How does a binder grip a surface made largely of greasy side chains, with only a few polar groups to set its orientation? That is the problem posed by this mostly helical site on a TM2 domain protein from Prevotella.

Target sequence: MDAQSIDQLMMLNGNKLPMEALQEVRNMLEGMDAQTARIRFAVMKDPLIALILSIFAGTLGVDRIYVGDIGLGVLKLITCGGFFIWYLYDLFVIMDKAREKNYWLLKTGVDC

The starting minibinder, with 80 residues and three helices: EEEFKKFFKIHQKIKVILGKIIIKKYGEDEEYKDLIEIVKKIVEIMKKVLESDDPEEQIKVDIKAVIIILLYEEKKKEKQ

Backbone model:
């Protein structure tokens, strides 16, 4: 992709990726065709929506399912949010988990 | 069973508090304007159901909140 297209995608979507990975992502986009890059960015999950789901429906495991951790989401539901403790833990980590999943989607092309 | 109701009620109060914090943090962000309006509606519905002290109604509101949030995301992705 050309540098202008890379700058646009990173400006619009950089908050959806781990901050420590931003330079690596830019390097990956240089070797990636525009259609593949646009598709991968279009299916990324929003870290704020993941947090909002954790707040209101975290004990149902919906936050974990949203970010692609379906097995952990089901386990979280069965345990009622891990007796509330898992619910509280995810409030602090779910946004970064969403960013991590977005990074691996971009790197590998495997949809979470 | 009576301890479970106490924990459940505390959890619902925490949801309202955290929802208000999100509204305050992102309330002036133009990018999230529509999302924050949805969060405001969910918080108001949860406050009303919390006063009813009916766990079944509270669970129904939780499910409704998930549906509303996911529909918002679907609409946002279609626009982009």
């Amino acid at each position: 992709m050309d540098a202008q297209s890379i700058d646009q995608l990173m400006m619009l979507n950089g908050n959806k990726l781990p901050m420590e990975a931003l330079q690596e992502v830019r390097n990956m986009l240089e070797g990636m065709d525009a259609q593949t890059a646009r598709i991968r960015f279009a299916v990324m999950k929003d870290p704020l929506i993941a947090l909002i789901l954790s707040i209101f429906a975290g004990t149902l495991g919906v936050d974990r399912i949203y970010v692609g951790d379906i097995g952990l989401g089901v386990l979280k539901l069965i345990t009622c949010g891990g007796f509330f403790i898992w619910y509280l833990y995810d409030l602090f980590v779910i946004m970064d988990k969403a960013r991590e999943k977005n990074y691996w989607l971009l790197k590998t092309g495997v949809d979470c | 069973e009576e301890e479970f109701k106490k924990f459940f009620k505390i959890h619902q109060k925490i949801k309202v508090i955290l929802g208000k914090i999100i509204i305050k943090k992102y309330g002036e962000d133009e990018e999230y304007k529509d999302l924050i309006e949805i969060v405001k509606k969910i918080v108001e519905i949860m406050k009303k159901v919390l006063e009813s002290d009916d766990p079944e109604e509270q669970i129904k509101v939780d499910i409704k909140a998930v549906i509303i949030i996911l529909l918002y995301e679907e609409k946002k992705k279609e626009k982009q």

Every structure and change in binding here is computed, not measured. Each design modifies the best so far, the incumbent, and its substitutions carry forward only if it wins.

Binder Y26 rests on target L48, V39 on target I52 and F56, and I69 on target I52 and L53. What do Y26W, V39L and I69W do to the interaction?

Prediction: They loosen it. Both tryptophans keep the old partners, while L39 loses target I52. Extra bulk may disturb the fit.

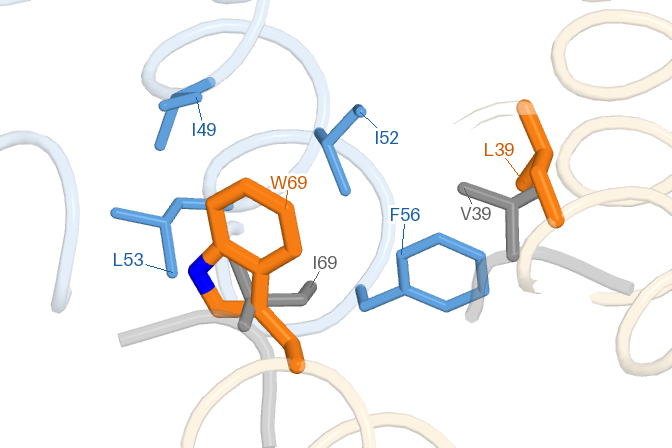
I69W and V39L beside target I52, L53 and F56, with old side chains gray, new ones orange and target residues blue. The close-ups each come from a single predicted structure, whose polar contacts are dashed; the text counts only contacts that most of the models share.

Binder H11 touches target T59, F84 and Y87, Y26 touches target L48, and K77 lies near the like-charged target K45. What happens to binding with H11I, Y26V and K77Y?

Prediction: Binding probably deteriorates. I11 loses target T59, and V26 hardly reaches target L48. Lost packing may outweigh any relief from repulsion.

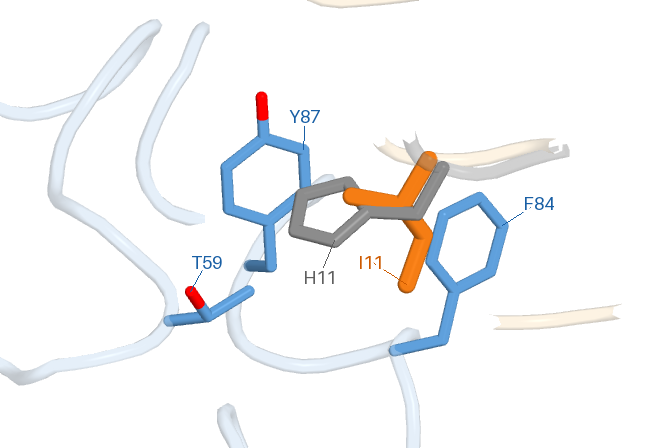
H11I beside target T59, F84 and Y87.

Binder L18 meets target I55 and L91, I69 meets target I52 and L53, and E73 touches target I49 and hydrogen-bonds to target Y66. Are L18F, I69N and E73K together a gain in affinity?

Prediction: No, they reduce affinity. F18 keeps its partners, but N69 loses target I52. K73 gives up the hydrogen bond and sits near target K45, which plausibly repels it.

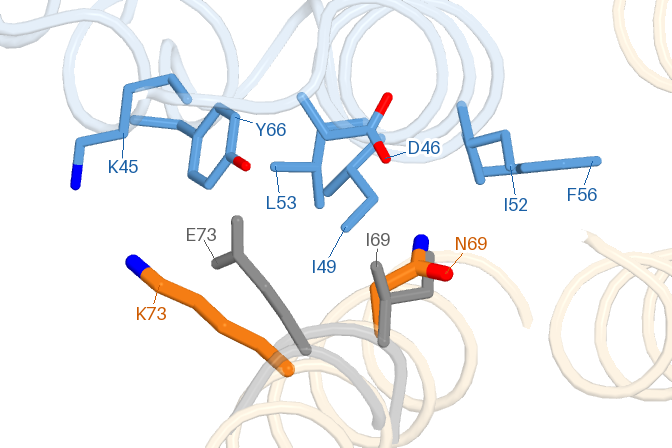
E73K and I69N beside target K45, I52, L53 and Y66.

Binder G19 grazes target I55 and F56, while L35, in the second helix, lies against target L48 and I52. Could G19W and L35F give a tighter hold?

Prediction: No, a far looser one. No reliable bound arrangement emerges, perhaps because one or both rings lack room.

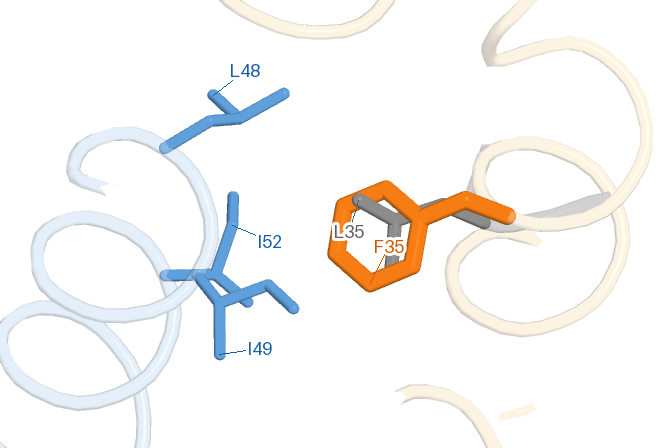
L35F beside target L48, I49 and I52.

Binder I14 touches target F84, and E73 engages target I49 and Y66. What do I14F and E73D do to the interaction?

Prediction: They tighten it, and this becomes the incumbent. F14 reaches target Y87, L88 and L91, while D73 preserves the packing and hydrogen bond. The ring's broader nonpolar contact may help, though neither substitution is tested alone.

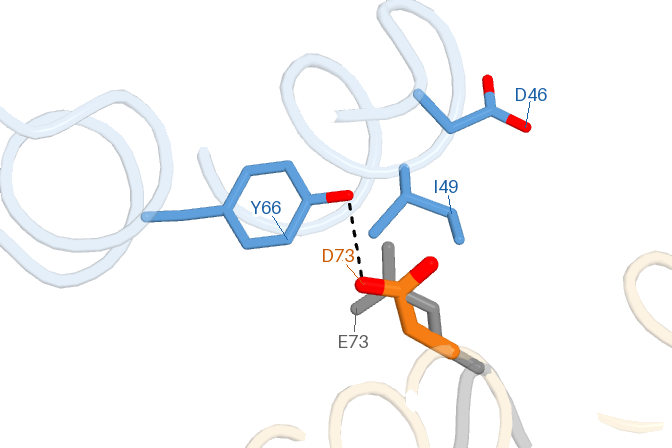
E73D beside target D46, I49 and Y66.

Binder K15 leans on target F56 and hydrogen-bonds to its backbone, while D62 only brushes it. L18 covers target I55 and L91. How does binding respond to K15Y, L18S and D62I?

Prediction: It probably deteriorates sharply. Y15 hydrogen-bonds to target T59 instead, I62 meets target A57, and S18 loses target L91. The new contacts apparently cannot replace the backbone bond and leucine's packing.

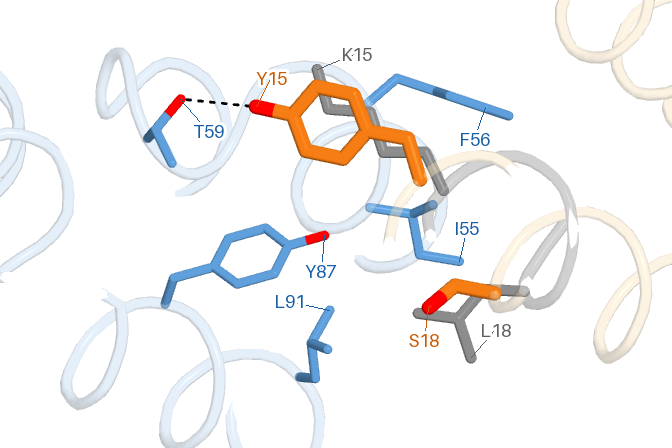
K15Y and L18S beside target I55, F56, T59 and L91.

Binder H11 now contacts target F84 and Y87, I22 contacts target L51, I52 and I55, and Y72 contacts target I49. Do H11Y, I22N and Y72F raise affinity?

Prediction: No, they greatly reduce it, leaving the binder's placement uncertain. Putting polar asparagine against three aliphatic side chains is one likely cost.

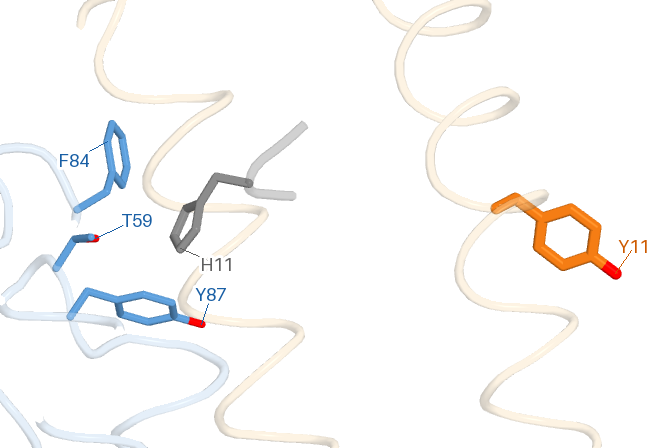
H11Y, laid onto the earlier design's pose, beside target T59, F84 and Y87.

Binder V16 has no lasting target contact, G19 skims target I55 and F56, and loop residue Y32 touches target L48 and hydrogen-bonds to target N15. Could V16I, G19A and Y32L tighten the hold?

Prediction: Yes, and all three enter the incumbent. A19 settles against target F56, L32 keeps target L48 without the hydrogen bond, and I16 stays off the interface. Alanine's methyl may fill a gap too small for tryptophan.

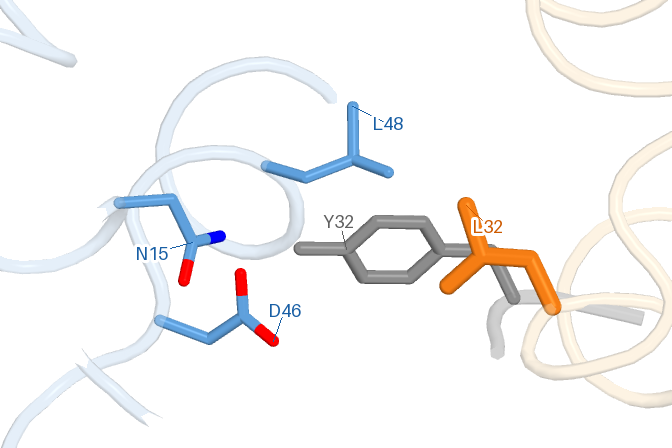
Y32L beside target N15, D46 and L48.

Binder K15 lies against target I55 and F56, bonding to the latter's backbone, and D73 bonds to target Y66. What do K15A and D73M do to the interaction?

Prediction: They loosen it greatly. A15 retains only target I55, while M73 touches target I49 and Y66. Both hydrogen bonds vanish, which probably contributes.

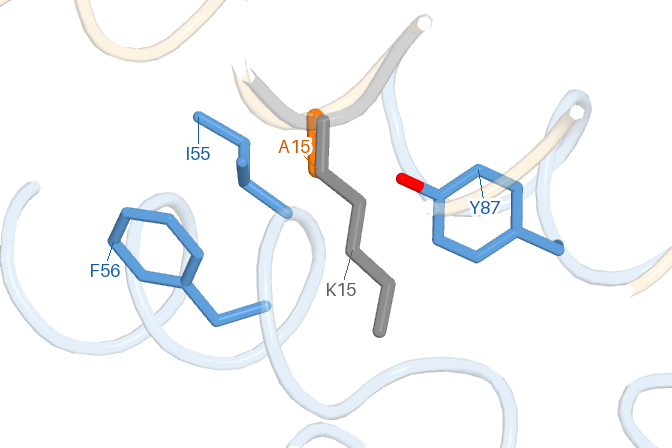
K15A beside target I55, F56 and Y87.

Binder E1 has no stable partner on the target, K15 holds target I55 and F56, and D62 scarcely reaches target F56. What happens to binding with E1S, K15I and D62N?

Prediction: Binding probably improves, making this the incumbent. S1 remains uninvolved. I15 keeps the packing but loses the hydrogen bond to the backbone of target F56, which N62 now supplies from the third helix. Two residues seem to share lysine's former work.

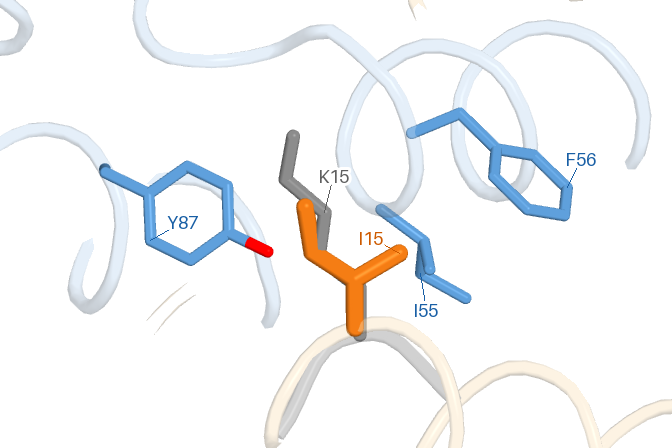
K15I beside target I55, F56 and Y87.

Binder L35 nestles among target L48, I49 and I52, D73 hydrogen-bonds to target Y66, and K77 to the backbone of target M44. Are L35Y, D73I and K77I a gain-of-affinity combination?

Prediction: No, affinity falls steeply, with no dependable model of the complex. Isoleucine side chains cannot make those bonds, and tyrosine may crowd its neighbours.

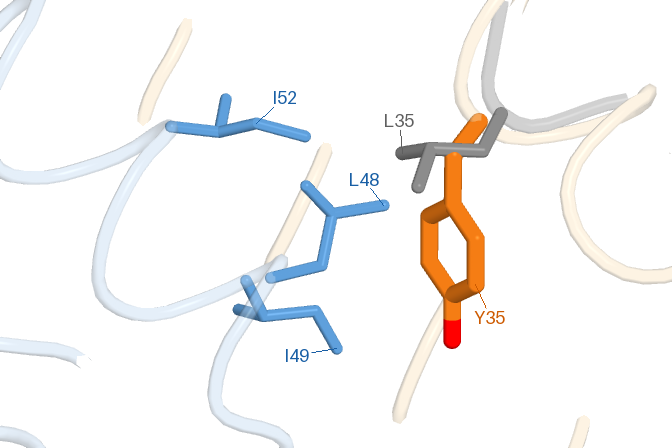
L35Y beside target L48, I49 and I52.

Binder I15 covers target I55 and F56, I59 grazes target L60, and L70 touches target Y66. Could I15A, I59L and L70I give a firmer hold?

Prediction: No, a looser one. L59 meets target L60 and I70 keeps target Y66, but A15 loses target F56, possibly the larger effect.

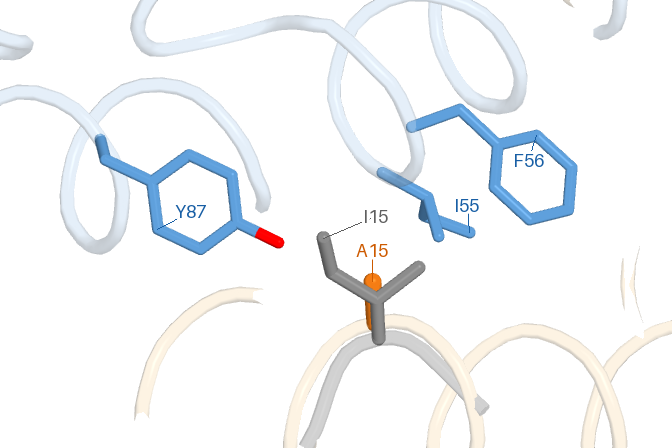
I15A beside target I55, F56 and Y87.

Binder A19 abuts target F56, and L35 sits against target L48, I49 and I52. What do A19L and L35Y do to the interaction?

Prediction: They loosen it severely, and the binder finds no convincing position. Enlarging these two residues together again suggests crowding, without revealing which is responsible.

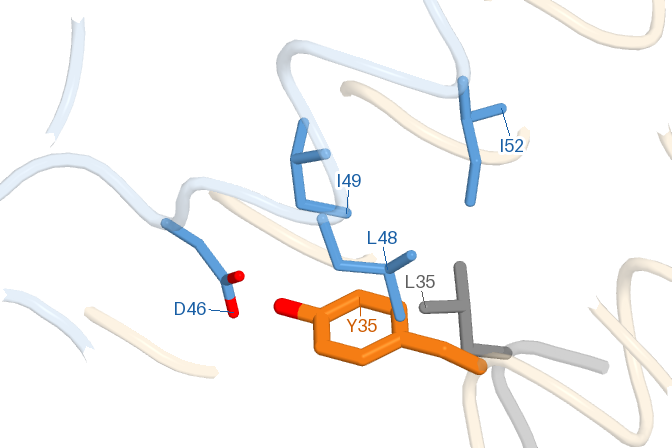
L35Y beside target D46, L48, I49 and I52.

Binder F14 rests on target Y87 and L88, and D73 on target I49 and Y66. What becomes of binding with F14E and D73K?

Prediction: It probably deteriorates badly. No trustworthy complex is available to inspect, but glutamate would bring charge to a nonpolar patch, and lysine might repel target K45.

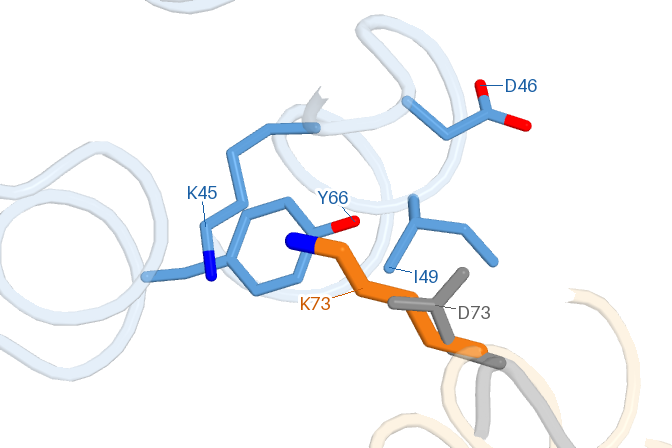
D73K, laid onto the earlier design's pose, beside target K45, D46, I49 and Y66.

Binder I15 contacts target I55 and F56, K20 has no regular target contact, and N62 bonds to the backbone of target F56. Do I15A, K20E and N62F increase affinity?

Prediction: No, they reduce it greatly. A15 keeps both partners this time, and E20 gains none. F62 trades the hydrogen bond for contact with target L60, a plausible source of the loss.

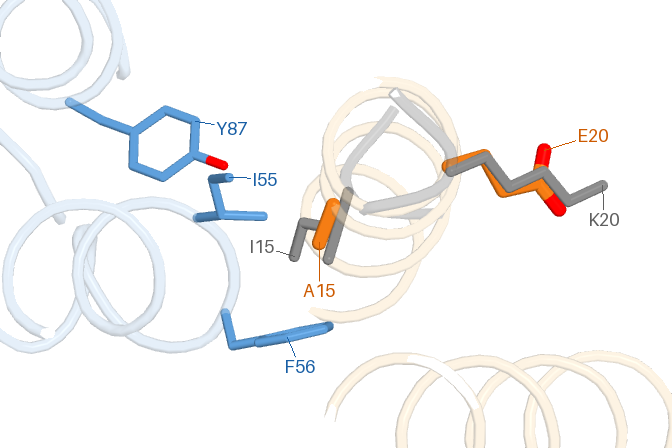
I15A and K20E, with target I55, F56 and Y87.

Binder I15 touches target I55 and F56, Y72 touches target I49, and K77 bonds to the target backbone at M44, near target K45. Could I15M, Y72D and K77E strengthen the hold?

Prediction: No, the hold is far looser and its geometry unresolved. Aspartate probably sacrifices tyrosine's packing, and glutamate cannot donate lysine's hydrogen bond.

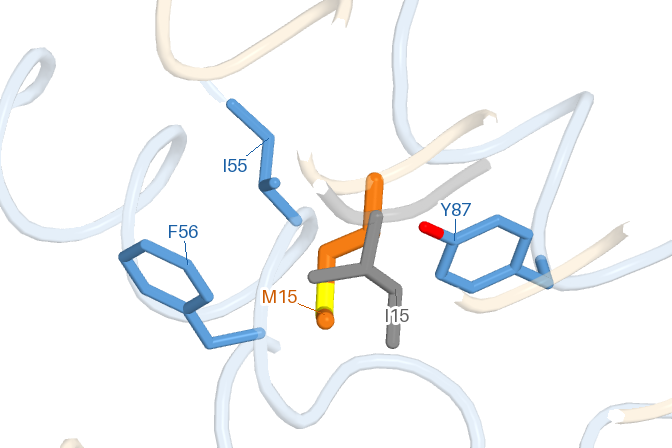
I15M beside target I55, F56 and Y87.

The best design carries E1S, I14F, K15I, V16I, G19A, Y32L, D62N and E73D, and is predicted to bind far better than the start.

Its sequence: SEEFKKFFKIHQKFIIILAKIIIKKYGEDEELKDLIEIVKKIVEIMKKVLESDDPEEQIKVNIKAVIIILLYDEKKKEKQ

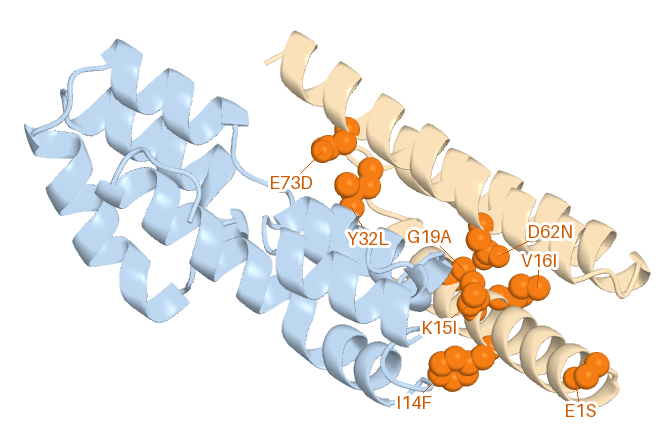
The final complex, with the target pale blue, the binder pale orange and side chains that differ from the start as orange spheres.

What, then, does this target want? Substitutions come in groups, so single-position preferences are inferences. The predictions favor a continuous nonpolar face: aliphatic binder residues at 15, 18, 22, 32, 35, 39 and 69 cover the target from L48 to F56, while phenylalanine at binder position 14 meets target Y87 and L88. Alanine seems the best fit at binder position 19, and leucine at 35.

Around that face, the predictions favor hydrogen bonds from binder N62 to the backbone of target F56, D73 to target Y66, and K77 to the backbone of target M44. Binder K76, never varied, adds a salt bridge with target D46. They disfavor designs with extra bulk at binder positions 19 and 35, polar side chains at 14, 18, 22 or 69, alanine at 15, or no acid at 73.